# A nanobody against a DUF4440 protein from Necator americanus

The target was a DUF4440 domain-containing protein from the hookworm Necator americanus.

Target sequence: MGSSPEAKSILAPLILEMKESLEEGNIDKIAAFYDPDAVFIEIGKSGVWGKEIKPKLMEWDQRLGKTTYKPTEEKYEMAGDYIIITMNVDVKSEKMGDIKMKITQIWRKSNNTYLIMHDEFAVL

The site lay along a helix near its N-terminus and extended to a loop and strand near its C-terminus. The binder was a nanobody, numbered here sequentially along its chain.

Starting design: EVQLVESGGGLVQAGGSLRLSCAASGSTSNILVMGWYRQAPGKQRVVVASILLDGDTDYSNSVKGRFTISRDNAKNTVYLQMNSLKPEDTAVYYCWLYRRRKGYYWGQGTQVTVSS

The predicted pose of the binder on its target:
Amino acid sequence: MGSSPEAKSILAPLILEMKESLEEGNIDKIAAFYDPDAVFIEIGKSGVWGKEIKPKLMEWDQRLGKTTYKPTEEKYEMAGDYIIITMNVDVKSEKMGDIKMKITQIWRKSNNTYLIMHDEFAVL
Amino acid sequence: EVQLVESGGGLVQAGGSLRLSCAASGSTSNILVMGWYRQAPGKQRVVVASILLDGDTDYSNSVKGRFTISRDNAKNTVYLQMNSLKPEDTAVYYCWLYRRRKGYYWGQGTQVTVSS
């Protein structure tokens, strides 16, 4: 199963906006991409859901400091109202140096946009 | 709400040119991306081109070098200049845009038919 061009076209602007929000360190903007019932998982280490996502994002922001994010090898799948993206991300972190992550997100259509329902990652 | 109105479609012979326009009206602040999809008879809708607010563009491989996307931010209008048209370019062309924090909007489409 190859990458979906339609899914990529839909998610690319959202991924760009999320990258910008992450690099600004604007926790409110980052949190707004998540559905109220979303889950946020560091594979093998932690999982939080719903209202606990924003505190977890704040924890990561403090831990990383100023960052730049570079997604690579994005693969997109579309299934009805859901889009799944898998990607590698190179993060340059002020406090932690160069970090590589593997991220899987499931976005769900909500009105005329998409929100994250499932966000999981592993630090490589 | 945002309304998108496409124009410029029609019938053209292979090798010819067309210029599509799509004007956005209504709540048009913070348009980050504008673009075009097309859907040929019996096929899935596919990406043609997109253009960001800063002018960065992206094209599908099937149209690179033949099509040029541009936007006029003051008029909230996106254009698609289609040169060297081929029968395989026959499709309904849909305009779309993304507004930051507001989501996606699509037009009704305009028919492009390229005869051989």

Initially, binder L32, V33 and V47 rested against target L16, P13 and S9, respectively, while the CDR3 loop reached both the helix and target N112 and T113. All structures and binding changes described here were computed, and none was confirmed by measurement. Each variant was made from, and compared with, the best design up to that point, called the reference.

## CDR3 and the acidic part of the helix

For the R101->A + K102->Q variant, the predicted affinity declined. Binder R101 had formed a salt bridge with target E17, and the K102 backbone had hydrogen-bonded to target N112. The variant could not be placed reliably. Losing positive charge near an acidic surface may have mattered, but the two substitutions could not be separated.

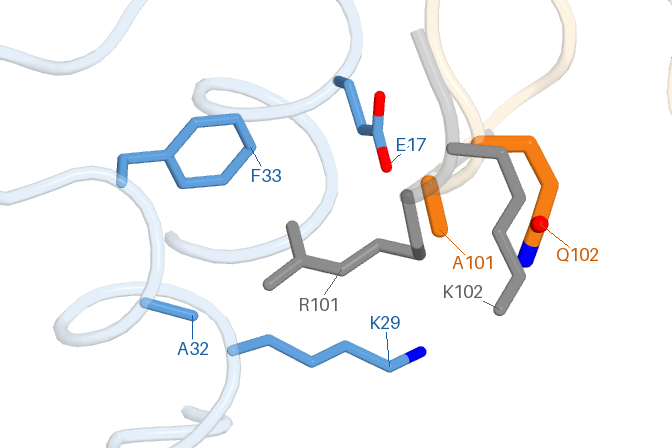
R101->A + K102->Q near target E17, K29, A32 and F33, with old side chains gray, new ones orange and target residues blue. Each close-up shows one of several predicted models, with close polar atoms joined by dashes; the text counts only contacts that most of the models share.

Under Y98->D, interaction with the target was predicted to be strongly disfavoured. The tyrosine had covered target P13 and L14 and hydrogen-bonded to E17. Aspartate gave no dependable model, plausibly because it removed the ring and brought negative charge toward E17.

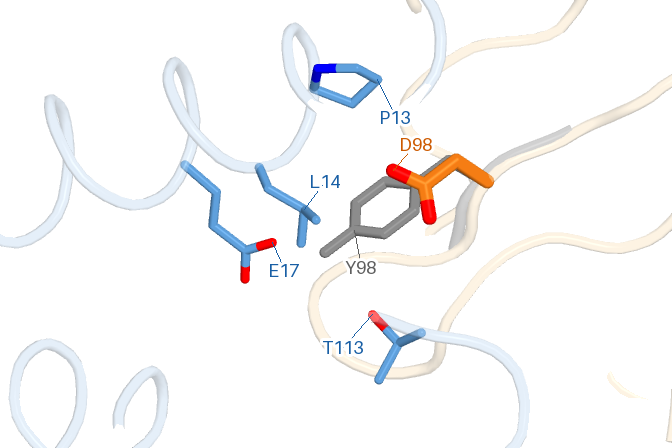
Y98->D, laid onto the reference pose, with target P13, L14, E17 and T113.

## CDR2 and the two ends of the site

The S50->Y complex was predicted to bind far more tightly than the reference. Serine had made no lasting contact, whereas tyrosine lay against target S9 and A12, small residues that probably left room for a broad ring. Binder Y37 and V46 also gained contact with target E6, and V47 with P5, although Y104 lost L14. This variant became the reference.

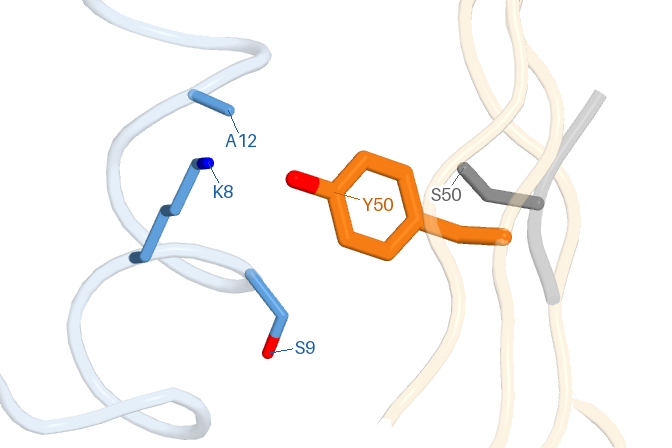
S50->Y with target K8, S9 and A12.

In the calculations, L53->I + Y104->F appeared to boost binding. Neither residue at binder position 53 touched the target consistently. Phenylalanine gave up the tyrosine's hydrogen bond to the target I10 backbone, but kept contact with I10 and T113, added P13 and L14, and preserved the backbone bonds to N112. Binder Y37 gained a hydrogen bond to the target E6 backbone. A nonpolar ring may have suited this largely hydrophobic patch, though neither substitution was tested alone. Both were carried forward.

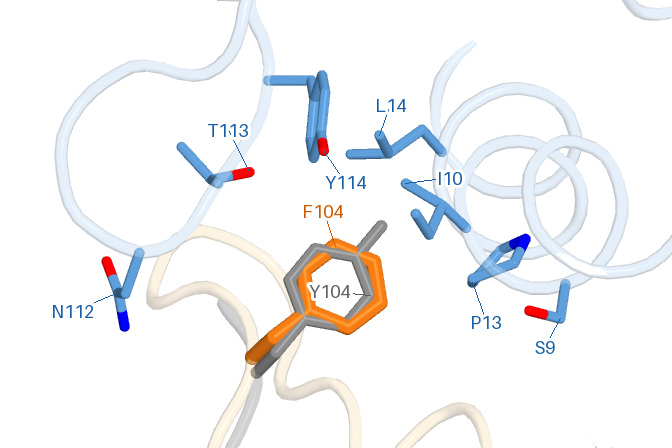
Y104->F with target I10, P13, L14, N112 and T113.

## The middle of the helix

For predicted binding, Y98->V was very harmful. Tyrosine had spanned target P13, L14 and E17, with a hydrogen bond to E17, while valine only grazed P13. Binder L32 shifted from target L16 to E17 and L52 reached P13, but Y37 lost its hold on E6. Since both acidic and hydrophobic short replacements fared badly, the tyrosine's reach probably mattered.

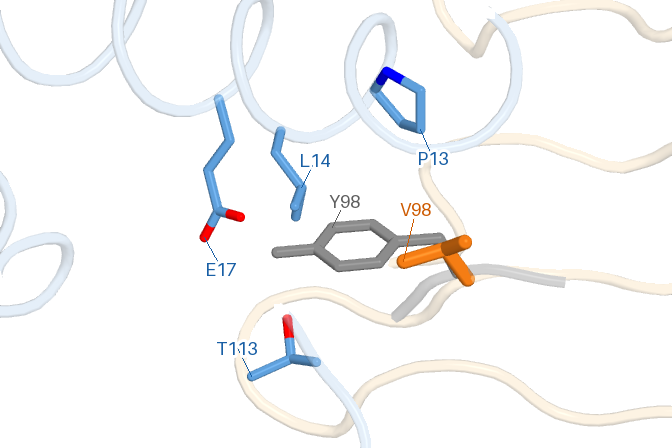
Y98->V with target P13, L14, E17 and T113.

For K102->R, the predicted affinity fell sharply. The positive charge and the backbone hydrogen bond to target N112 both remained, so the contacts did not explain the loss.

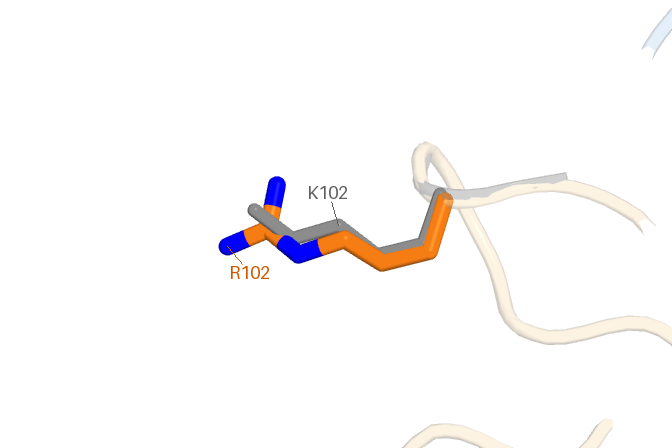
K102->R, with no target residue close enough to be drawn.

Under L32->E, the modelled interaction was heavily disfavoured. The CDR1 leucine had nestled against target P13 and L16, and no trustworthy arrangement emerged with glutamate. A carboxylate was probably ill suited to that nonpolar surface, especially with target E17 and E20 nearby.

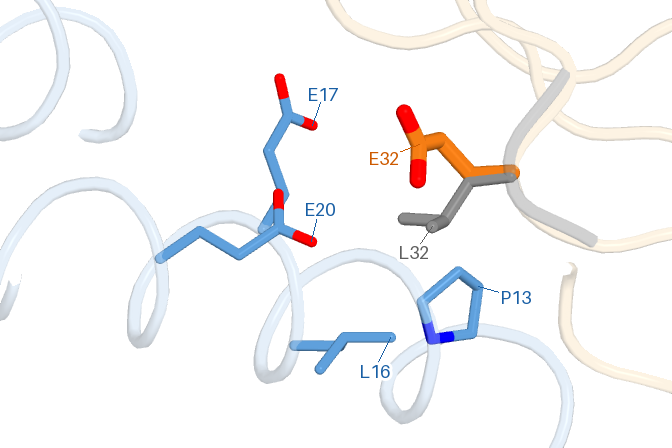
L32->E, laid onto the reference pose, with target P13, L16, E17 and E20.

## Charge along the helix

The Y50->D + R100->L complex was expected to bind much less tightly than the reference. The pair removed the ring over target S9 and A12, together with the arginine that lay along target E17 and formed a salt bridge with E20. The binding geometry became uncertain, and either loss could have been responsible.

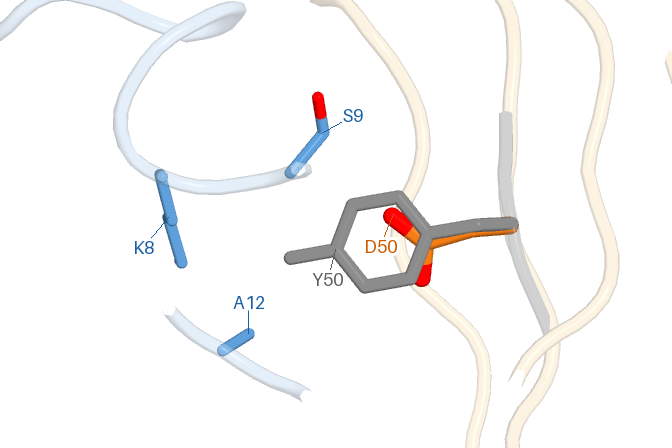
Y50->D, laid onto the reference pose, with target K8, S9 and A12.

As modelled, Y50->K appeared to compromise binding severely. The ring's contacts with target S9 and A12 gave way to an unresolved binding mode. Lysine was long but offered no flat face, and its charge may have been unwelcome near target K8.

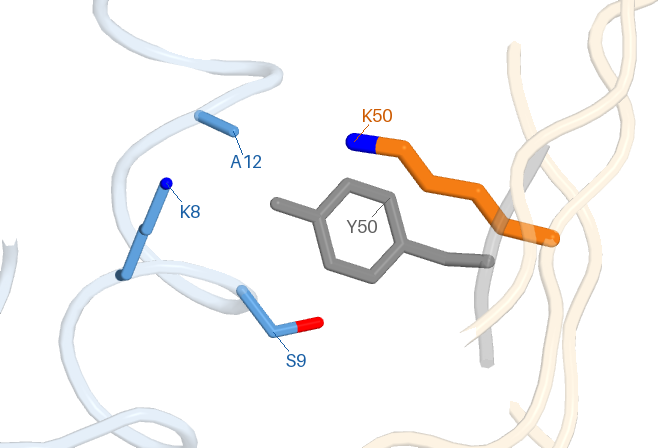
Y50->K with target K8, S9 and A12.

For binding to the target, R101->Q was predicted to be highly detrimental, and the variant had no reliable placement. In this reference, R101 bonded to target E17 through its backbone, which glutamine could also have done in principle. The loss therefore hinted at a role for the positive charge or the loop's shape.

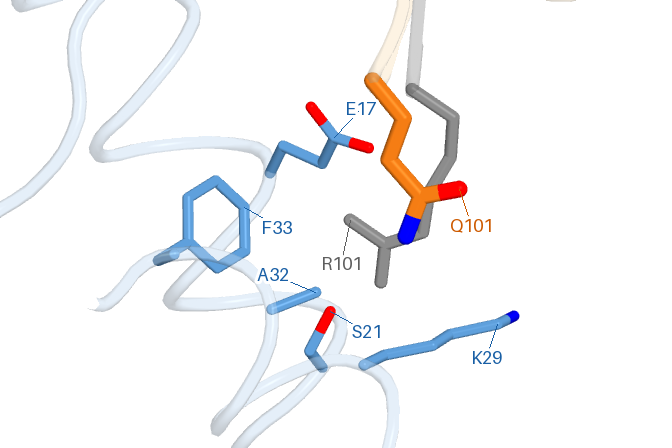
R101->Q, laid onto the reference pose, with target E17, S21, K29, A32 and F33.

## Small residues at the target loop and proline

For G103->S, the computed affinity dropped steeply. Glycine had only brushed target N112 and T113. Serine pressed against N112, but its binder neighbours K102 and F104 each lost a backbone hydrogen bond to that residue. Glycine probably allowed a close approach or backbone conformation that serine disturbed.

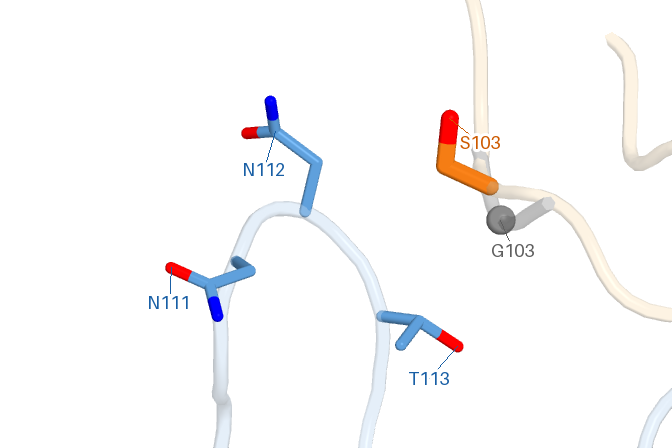
G103->S with target N111, N112 and T113.

Under V33->A, the predicted interaction was favoured. Alanine still touched target P13, while binder L52 gained contact with P13 and L32 with E17. Binder W96 lost target S9, and F104 lost T113. The smaller side chain may have let its neighbours settle closer around the proline. This variant became the reference.

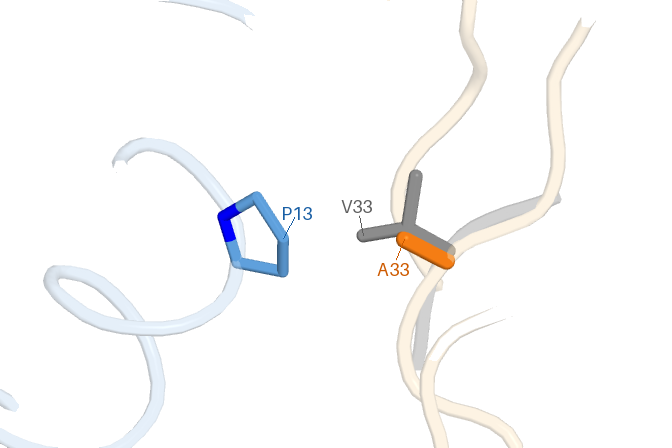
V33->A with target P13.

## CDR3 and CDR2 on either side of the helix

The K102->S complex was modelled as binding less tightly than the reference. The backbone hydrogen bond to target N112 survived, again leaving the change unexplained. Charge alone could not account for the preference for lysine, since arginine had fared poorly too.

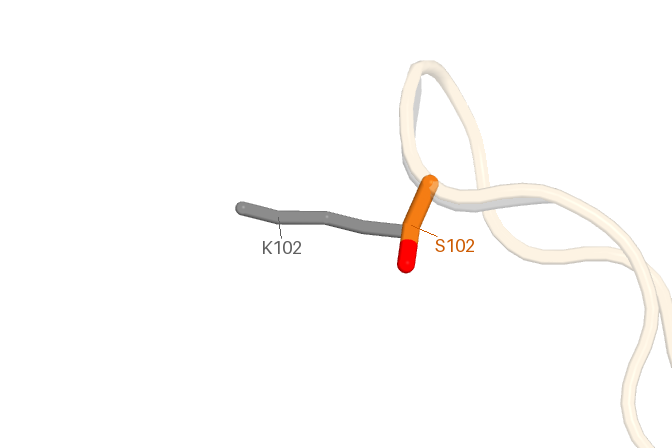
K102->S, with no target residue close enough to be drawn.

By prediction, R100->Q appeared to weaken binding greatly. Arginine had lain along target E17 and paired with E20, whereas the glutamine variant could not be positioned with assurance. A shorter, neutral amide could not form the salt bridge, which was the likely cause.

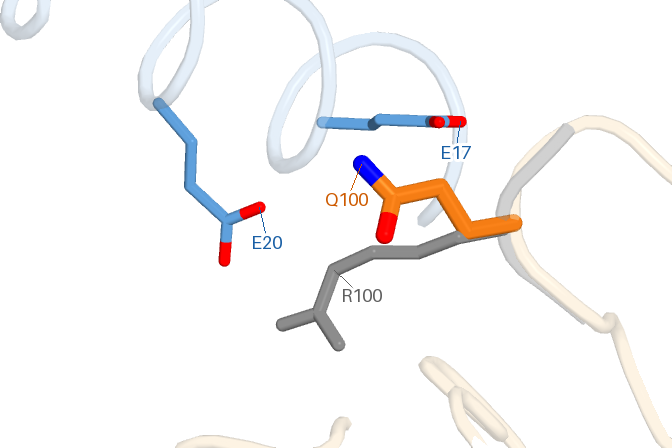
R100->Q, laid onto the reference pose, with target E17 and E20.

For predicted binding, Y50->S + K102->F was very damaging. Serine lost target A12 and scarcely reached S9. Binder Y37 and V46 lost contact with target E6, and Y37 also lost its hydrogen bond to S9. Phenylalanine kept the backbone bond to N112. The pattern largely reversed the gains from Y50, although F102 may have contributed to the decline.

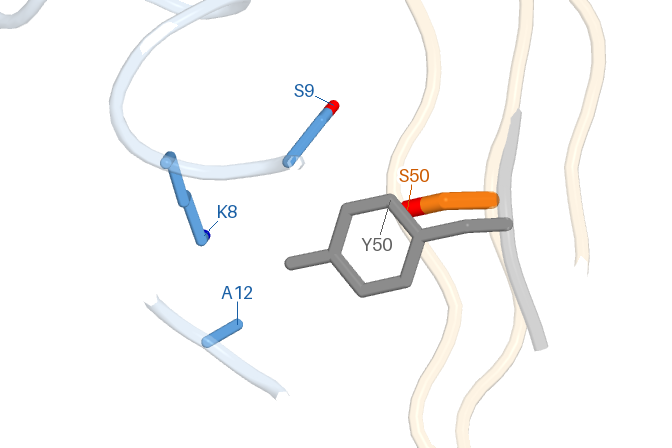
Y50->S with target K8, S9 and A12.

For I53->T, the expected affinity declined. Both side chains merely skimmed target L16, but binder V46 and V47 lost contact with E6. The more polar residue may have shifted the nanobody, though its own contacts offered no clear explanation.

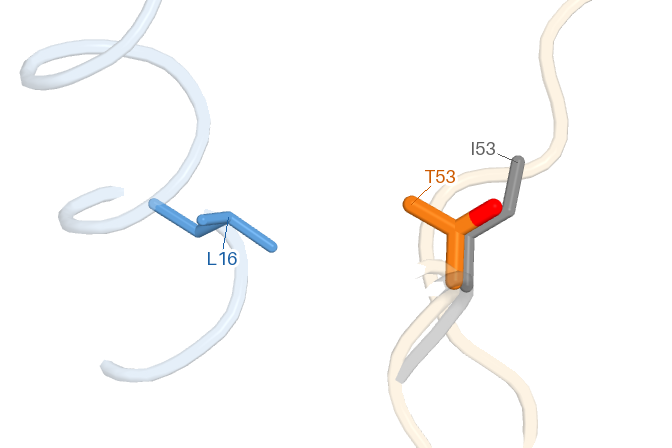
I53->T with target L16.

Under R100->F, interaction was computed to be strongly disfavoured. Phenylalanine retained contact with target E17 and reached K29, but the salt bridge to E20 was gone. Binder L52 gained target A12 and D54 gained L16, while L32 lost P13 and L16, and V46 lost E6. As with glutamine, a neutral side chain apparently could not replace the ion pair.

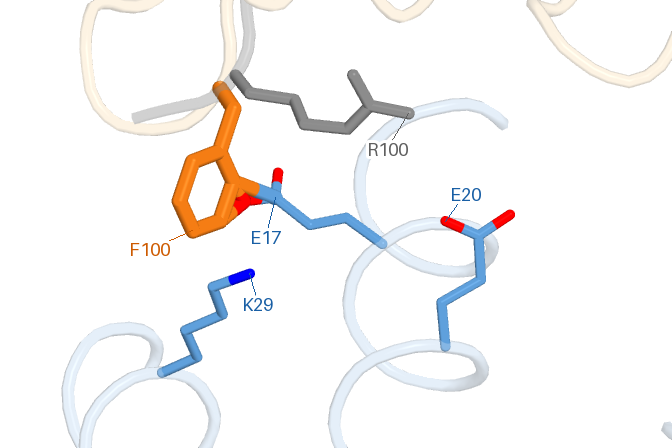
R100->F with target E17, E20 and K29.

The Y50->I complex was predicted to bind far less tightly than the reference. Isoleucine touched target S9 but not A12. Binder L52 moved from target L16 to A12, L32 also lost L16, and V46 lost E6. Hydrophobicity alone seemed insufficient without the ring's length and flat face.

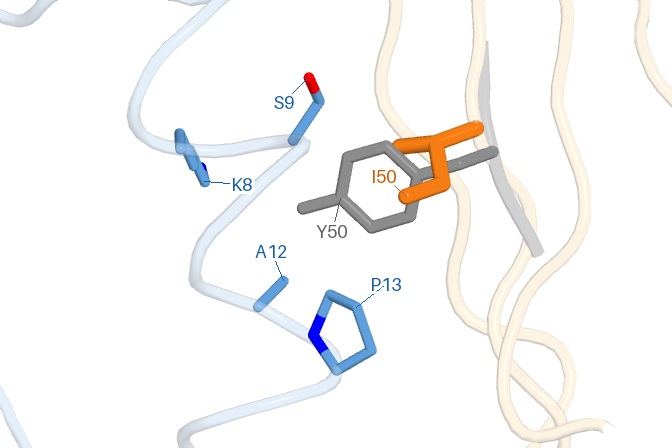
Y50->I with target K8, S9, A12 and P13.

In the models, Y50->S + F104->I appeared to undermine binding severely, leaving no credible arrangement of the complex. The pair removed one ring from target S9 and A12 and another from I10 and P13. Because serine at position 50 had already been disfavoured, the effect of isoleucine remained unknown.

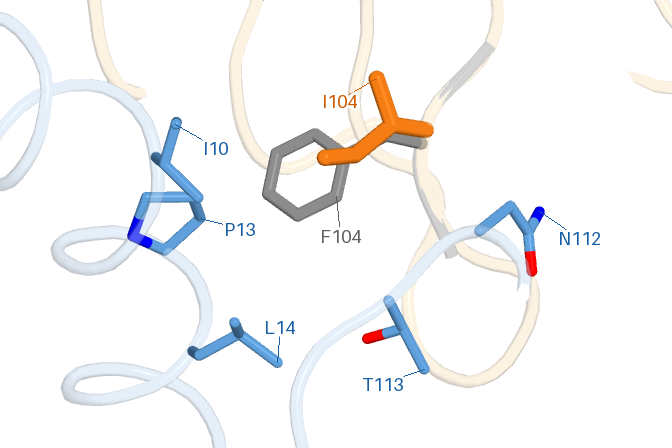
F104->I with target I10, P13, L14, N112 and T113.

## The interface as a whole

The best design carried V33->A + S50->Y + L53->I + Y104->F. It was predicted to bind far better than the starting nanobody, with a confidently modelled interface that also included a salt bridge between binder D58 and target K8.

Final design: EVQLVESGGGLVQAGGSLRLSCAASGSTSNILAMGWYRQAPGKQRVVVAYILIDGDTDYSNSVKGRFTISRDNAKNTVYLQMNSLKPEDTAVYYCWLYRRRKGFYWGQGTQVTVSS

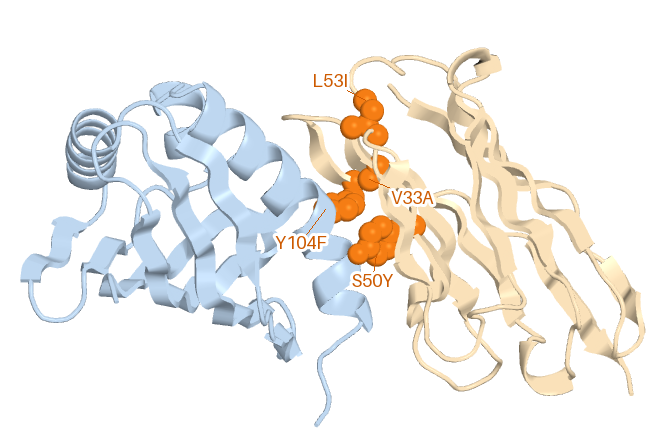
The final complex, with the target pale blue, the binder pale orange and the side chains that differ from the start shown as orange spheres.

The predictions favoured a binder that covered the target helix with aromatic rings: Y50 over target S9 and A12, Y98 across P13, L14 and E17, and F104 against I10 and P13, although phenylalanine's advantage over tyrosine was never isolated. Around target P13 and L16, they favoured nonpolar L32 and a small alanine at binder position 33, with isoleucine preferred to threonine at 53. Binder framework residues Y37, V46 and V47 held the helix near target E6.

At the acidic end, the models preferred arginine at binder position 100, paired with target E20, and at 101, beside E17. Target N112 was held through the binder's backbone, with glycine favoured at 103 and, for unclear reasons, lysine at 102. The changes to avoid, by these predictions, were replacing the ring at 50 or 98, putting an acid at 32, neutralising either arginine and adding a side chain at 103.